Researcher: The target is an anti-sigma factor antagonist from Streptomyces, possibly just one domain of it, and the binder is a nanobody.

Target sequence: MLEDHAEFGLRAEVRQERLVVAFWGELDILADEVLAAPLTRLARENHRDLVLDLRAVSFLDCGGLTLLCRARDGAQQRQVGVVLVVDNPFFRKILRLAGLADTFEITGDLESALTAGAEGSPV

Starting nanobody: QVKLEESGGGSVQAGGSLRLSCAASGHISGIYTMGWFRQVPGKEREGVARIIVDDGFTWYADSVRDRFTISQDNAKNTVYLQMNSLKLEDTAIYYCTLDVYGSGGSPSGFRVWGQGTQVTVSS

Backbone model:
């Protein structure tokens, strides 16, 4: 699935038995308004552990956090895991101060996210 | 309820400096950030610089990194943008923004925009 809009978007694909949703651009209130429906449809149909990749995101505010919470809530309803890929220190800080860091498993790179939660995997 | 008062714009020659100010008034509960977006007529707006108020952690767009500095005076609920080594492409309307973030995994945030301040850089 691809949602490509002028200032933001997402691409979803299955990799290594995980659904990877890669976001880009400015994840703000408008991104939440536009992407909420497609993201909710993805979450309803998904049976795999979810990876939310923010490495191509240039801006994240309260609207963007709302969008991430929608995906997390969908994963919880399906009883699948969720991992957030964030390499931007500002975004990590916002997540922590907003009380959201403990509601996601957070990694700094996609490869770590693709192996997260696997028993016996090399570190 | 929350209002932003902006000041400090104007015209300057390339290589020069300007300082923008943005003062917040009204009651703000919870974690929030302040910063600037800018918009060139006919183009999409872009984030310029952000600071987590009180915490002090900062973010800058790549195009302004090392030339612009955002800072805060907590006693005055004011943030400043020091713009050095200004270039022609920095010409834009600069909008102060304030973003309030939700907490506890239930986002309920909002954004406030200032009225905008023209910055014009000439050669």
């Amino acid at each position: 699935m691809l949602e490509d809009h002028a200032e933001f978007g997402l691409r979803a694909e299955v990799r290594q038995e995980r659904l990877v949703v890669a976001f880009w651009g400015e994840l703000d209130i408008l991104a939440d308004e536009v992407l909420a429906a497609p993201l909710t449809r993805l979450a309803r149909e998904n049976h795999r552990d979810l990876v939310l990749d923010l490495r191509a995101v240039s801006f994240l505010d309260c609207g963007g956090l709302t969008l991430l919470c929608r995906a997390r809530d969908g994963a919880q309803q399906r009883q699948v895991g969720v991992v957030l890929v964030v390499d931007n220190p500002f975004f990590r800080k916002i997540l922590r101060l907003a009380g959201l860091a403990d509601t996601f498993e957070i990694t700094g790179d996609l490869e770590s996210a693709l192996t997260a939660g696997a028993e016996g995997s090399p570190v | 309820q929350v209002k932003l008062e902006e000041s400090g714009g104007g015209s300057v020659q390339a290589g020069g400096s300007l300082r923008l100010s943005c003062a917040a008034s009204g009651h703000i509960s919870g974690i929030y950030t302040m910063g600037w977006f800018r918009q060139v007529p006919g183009k999409e707006r872009e984030g310029v610089a952000r600071i987590i108020v009180d915490d002090g952690f900062t973010w800058y767009a790549d195009s302004v990194r090392d030339r612009f500095t955002i800072s805060q005076d907590n006693a005055k609920n004011t943030v400043y943008l020091q713009m050095n080594s200004l270039k022609l492409e920095d010409t834009a309307i600069y909008y102060c923004t304030l973003d309030v973030y939700g907490s506890g995994g239930s986002p309920s945030g909002f954004r406030v925009w200032g009225q905008g301040t023209q910055v014009t850089v000439s050669s």

Where on the target does it sit?

Modeller: On helices and neighbouring loops, where the target's F59, L65, F90, I94 and L97 offer hydrophobic surface beside the charged D61 and K93. Numbering is sequential along each chain, with no antibody scheme. All structures and outcomes here are computed, not measured.

Researcher: The starting nanobody is our baseline, and each step modifies the best design so far. What does F57→Q do in CDR2?

Modeller: The binder's F57 lies against the target's P89, F90 and K93. The swap is predicted to destabilize the complex. Glutamine keeps only K93, and its polar amide is probably a poor partner for proline and phenylalanine rings.

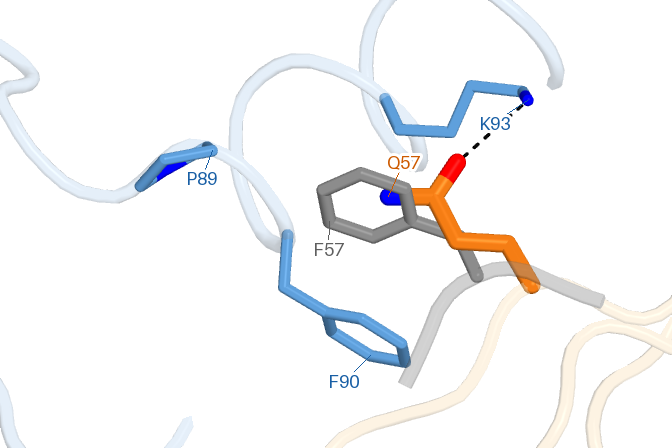
F57→Q beside the target's P89, F90 and K93, with the old side chain gray, the new one orange and target residues blue. Throughout, dashed lines are the polar contacts of just the one model drawn; the description keeps to bonds found in a majority of the models.

Researcher: And T58→V, next door?

Modeller: T58 only grazes the target's F90. This swap is predicted to be harmless, with no real gain, so the baseline stays. Valine is similar in size and just as peripheral, which may explain it, although the binder's D55 leaves the target's L97 and its G105 loses a backbone hydrogen bond to the target's R72.

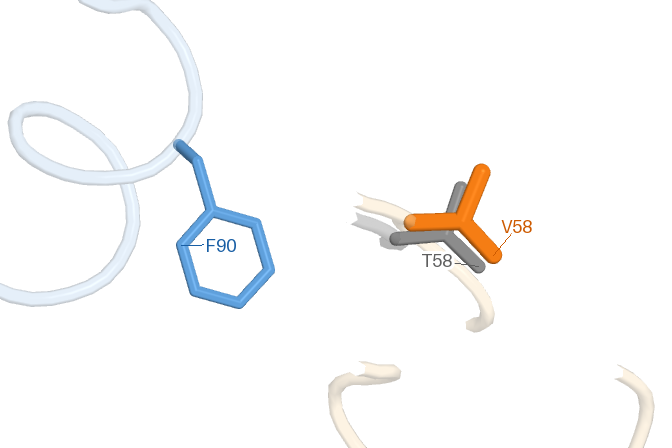
T58→V near the target's F90.

Researcher: What about F57→L?

Modeller: This again replaces the ring resting on the target's P89, F90 and K93. Predicted affinity increases, and L57 enters the baseline. Leucine keeps F90 and K93 while giving up P89. Unlike glutamine it is hydrophobic, and it may fit more comfortably than a rigid ring.

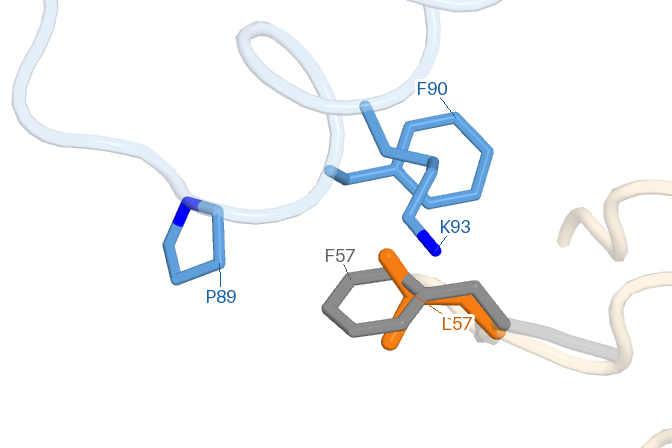
F57→L with the target's P89, F90 and K93.

Researcher: In CDR3, how does Y101→R fare?

Modeller: Y101 nestles among the target's D61, C62, L65 and I94. The variant is a much poorer predicted binder, with no reliable placement on the target. Arginine could in principle pair with D61, but it probably puts a charge into mostly nonpolar surroundings that suit a ring.

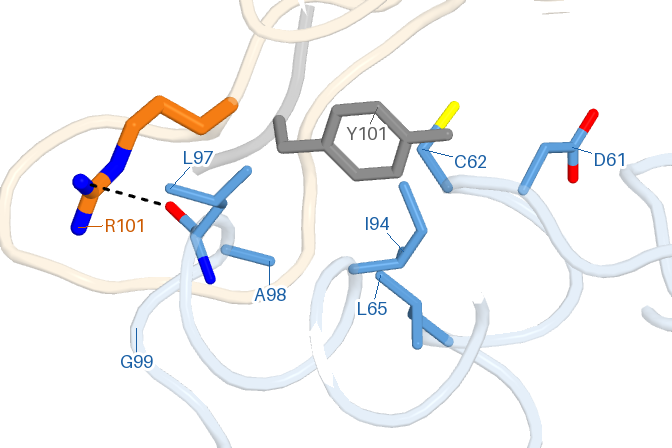
Y101→R among target residues including D61, C62, L65 and I94.

Researcher: What happens with D99→K in the same loop?

Modeller: The binder's D99 sits close to the target's D61, negative beside negative. Reversing its charge is predicted to be very harmful, and the binding mode becomes uncertain. There may be too little room for a long, charged side chain, however attractive the pairing looks.

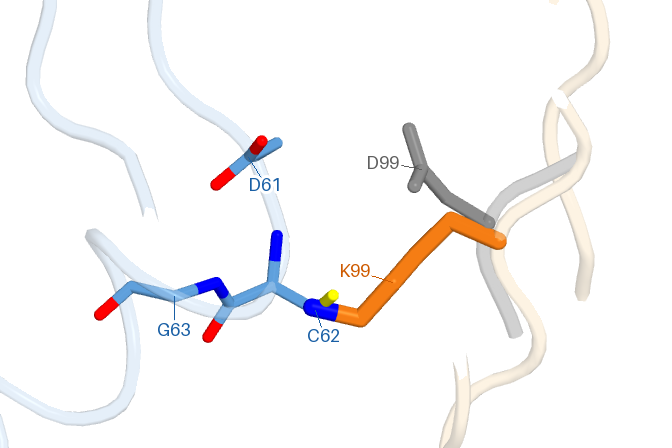
D99→K laid onto the earlier design's pose, near the target's D61, C62 and G63.

Researcher: Back in CDR2, what of I52→M?

Modeller: I52 presses against the target's F90, K93, I94 and L97. Predicted affinity decreases sharply. Methionine touches the same residues, and the binder's D54 even gains a salt bridge to K93, so the contacts don't explain the loss. Perhaps the stiffer, branched isoleucine holds the local shape better.

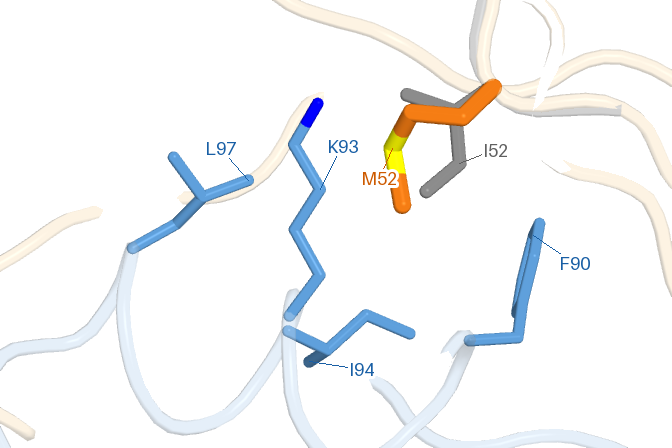
I52→M with the old binder laid onto the new pose, beside the target's F90, K93, I94 and L97.

Researcher: And R50→V?

Modeller: R50, also in CDR2, lies on the target's F59 and F90 and hydrogen-bonds to the backbone of its L60. The result is a poorer predicted binder. Valine still meets both rings, but its side chain cannot form hydrogen bonds, and losing that polar reach is a likely cost.

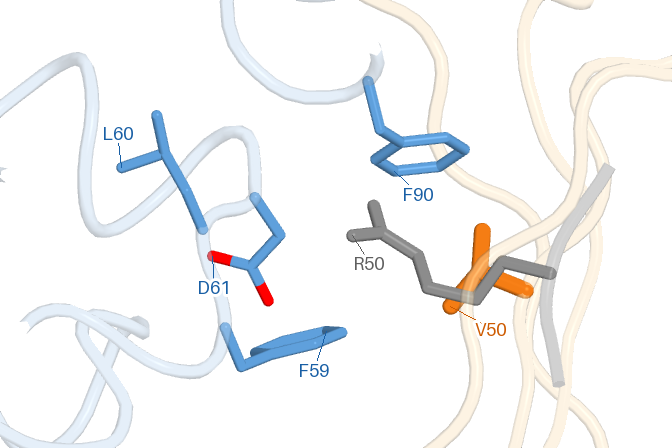
R50→V near the target's F59, L60, D61 and F90.

Researcher: How does L57→W compare with the baseline?

Modeller: L57 contacts the target's F90 and K93. Tryptophan is predicted to destabilize the complex severely, even though it keeps both and reaches P89. Taken with glutamine, phenylalanine and leucine, this suggests that the position prefers a hydrophobic side chain of modest size.

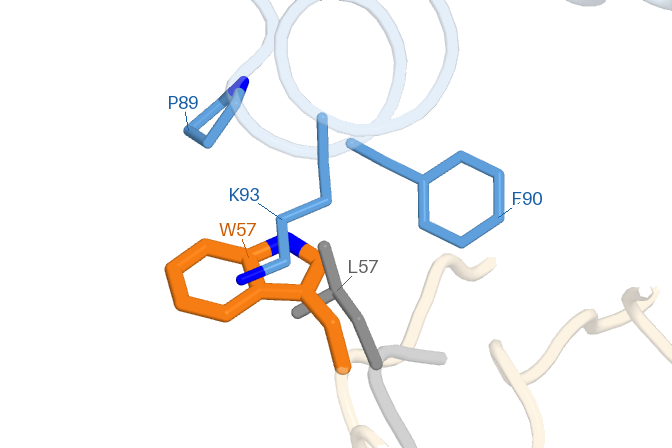
L57→W against the target's P89, F90 and K93.

Researcher: What does Y101→L do?

Modeller: It removes the ring that meets the target's D61, C62, L65 and I94. The swap is predicted to be harmful. Leucine retains only I94, and the nanobody shifts. Some contacts form elsewhere, but the binder's R50 loses its bond to the target's L60, and its P107 leaves the target's C69. Hydrophobicity alone seems unable to replace tyrosine's size and shape.

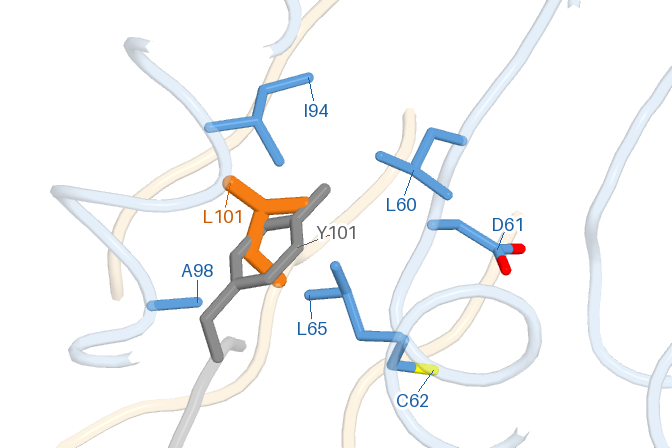
Y101→L amid target residues including D61, C62, L65 and I94.

Researcher: Suppose D55→R and Y101→L come together?

Modeller: D55, in CDR2, rests against the target's K93 and forms a salt bridge with it, while Y101 has the contacts just described. Predicted affinity decreases steeply, and no dependable arrangement emerges. The loss exceeds that of Y101→L alone, plausibly because arginine turns attraction to K93 into repulsion, though D55→R is not seen by itself.

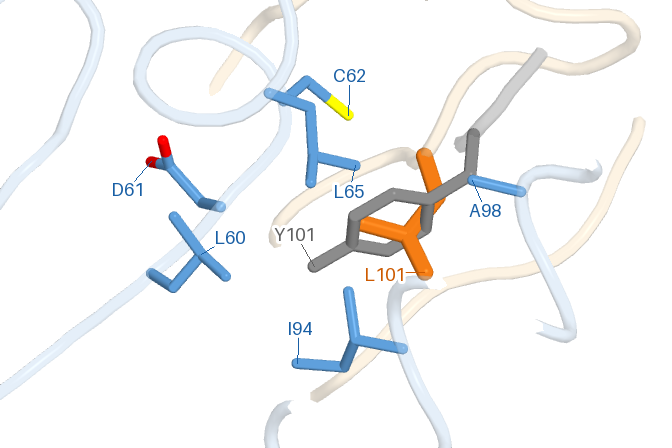
Y101→L from the paired swap, with target residues including D61, C62, L65 and I94.

Researcher: What about D99→V?

Modeller: The binder's D99 is still beside the like charge of the target's D61. This swap is predicted to stabilize the complex, so V99 joins L57 in the baseline. Valine settles against the target's F59 and D61, probably relieving repulsion without lysine's length or charge.

The surroundings adjust too. The binder's Y101 leaves the target's C62 and takes over from R50 in hydrogen-bonding to the target's L60 backbone. The framework's R45 gains a salt bridge to the target's E26.

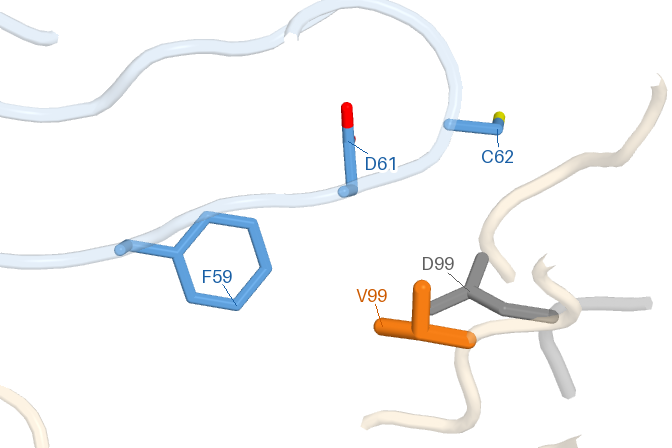
D99→V beside the target's F59, D61 and C62.

Researcher: And S106→G, further along CDR3?

Modeller: S106 has no lasting contact with the target. Predicted affinity decreases. Glycine merely brushes the target's T66, while the binder's neighbouring P107 loses the target's L65. Added flexibility may unsettle the loop.

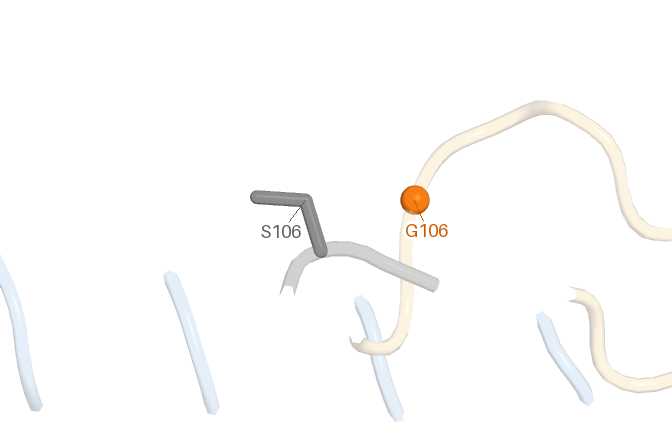
S106→G, with no target residue close enough to be drawn.

Researcher: How do Y101→K and G104→A fare as a pair?

Modeller: Y101 now bonds to the target's L60 backbone and lies against its L60, D61, L65 and I94. G104, also in CDR3, makes a backbone-to-backbone hydrogen bond with the target's A98. Together the swaps are predicted to be highly harmful, leaving the docking uncertain. Lysine may suit this spot as poorly as arginine, and alanine may restrict the backbone, but their effects cannot be separated.

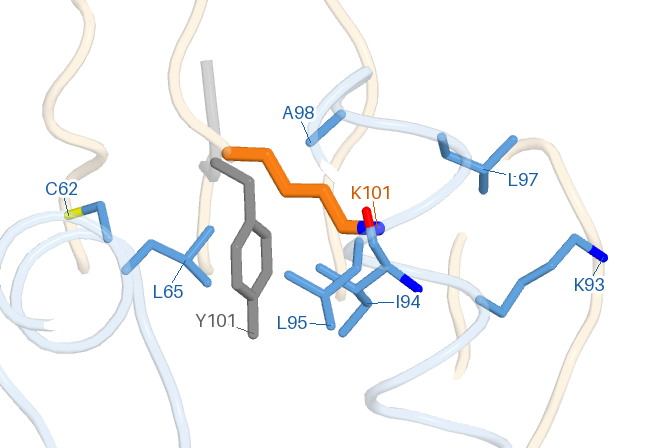
Y101→K laid onto the earlier design's pose, near target residues including C62, L65, I94 and A98.

Researcher: What about P107→L with G109→V?

Modeller: In CDR3, P107 sits on the target's L65, T66 and C69, and G109 just skims its C62. The pair gives a far poorer predicted binder, with no trustworthy pose. Proline restrains a backbone and glycine permits unusual turns, so either swap could distort the loop.

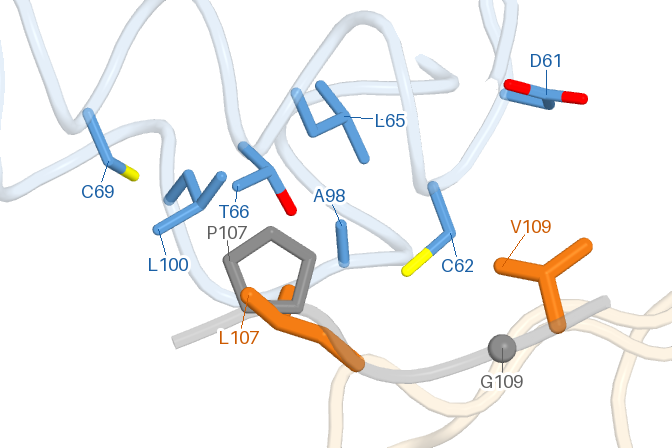
P107→L and G109→V near target residues including C62, L65, T66 and C69.

Researcher: And I31→G with G102→I?

Modeller: I31, in CDR1, leans on the target's L97, while G102, in CDR3, makes no stable contact. The combination is predicted to be helpful and becomes the baseline. G31 only grazes L97, and I102 lightly touches the target's L97 and A98.

Elsewhere, the binder's E44, L57 and W59 gain the target's A6, P89 and S58 respectively. The binder's I52 lets go of the target's I94 and L97, and its T33 leaves F90. Moving bulk between loops may let the nanobody settle better, but neither swap can be credited alone.

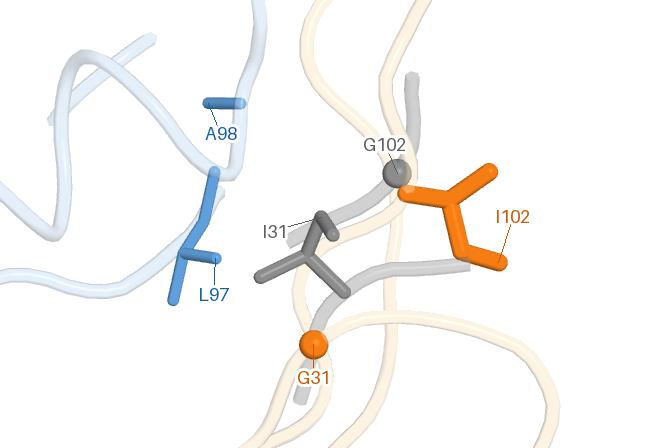
I31→G and G102→I beside the target's L97 and A98.

Researcher: Which design is best overall?

Modeller: The one carrying F57→L, D99→V, I31→G and G102→I. It is a far better predicted binder than the start, and its interface is modelled with confidence.

Final nanobody: QVKLEESGGGSVQAGGSLRLSCAASGHISGGYTMGWFRQVPGKEREGVARIIVDDGLTWYADSVRDRFTISQDNAKNTVYLQMNSLKLEDTAIYYCTLVVYISGGSPSGFRVWGQGTQVTVSS

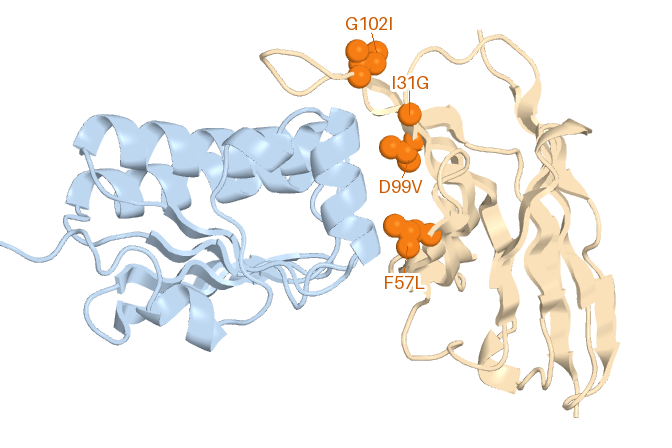
The whole final complex, with the target pale blue, the binder pale orange and side chains that differ from the start as orange spheres.

Researcher: So what does this target want from a binder?

Modeller: The predictions favor tyrosine at binder position 101, covering the target's L65, I94 and L97 and hydrogen-bonding to its L60 backbone. Around the target's F90 and K93, they favor branched isoleucine at 52, moderately sized leucine at 57 and an acidic partner for K93 at 55. Near the target's F59, they favor small, neutral valine at 99 and arginine at 50, which ends up bonding to the target's S58 backbone.

The final model also places the binder's P107 on the target's C62, L65 and C69, W59 on its F90 and F91, and R45 against its acidic E7, E26 and D28, though no swap tests these individually. G31 and I102 are supported only as a pair.

The predictions argue against aspartate or lysine at 99, glutamine or tryptophan at 57, methionine at 52, valine at 50, and losing the ring at 101. They also favor preserving CDR3 around S106, where even a residue with no lasting target contact appears to matter.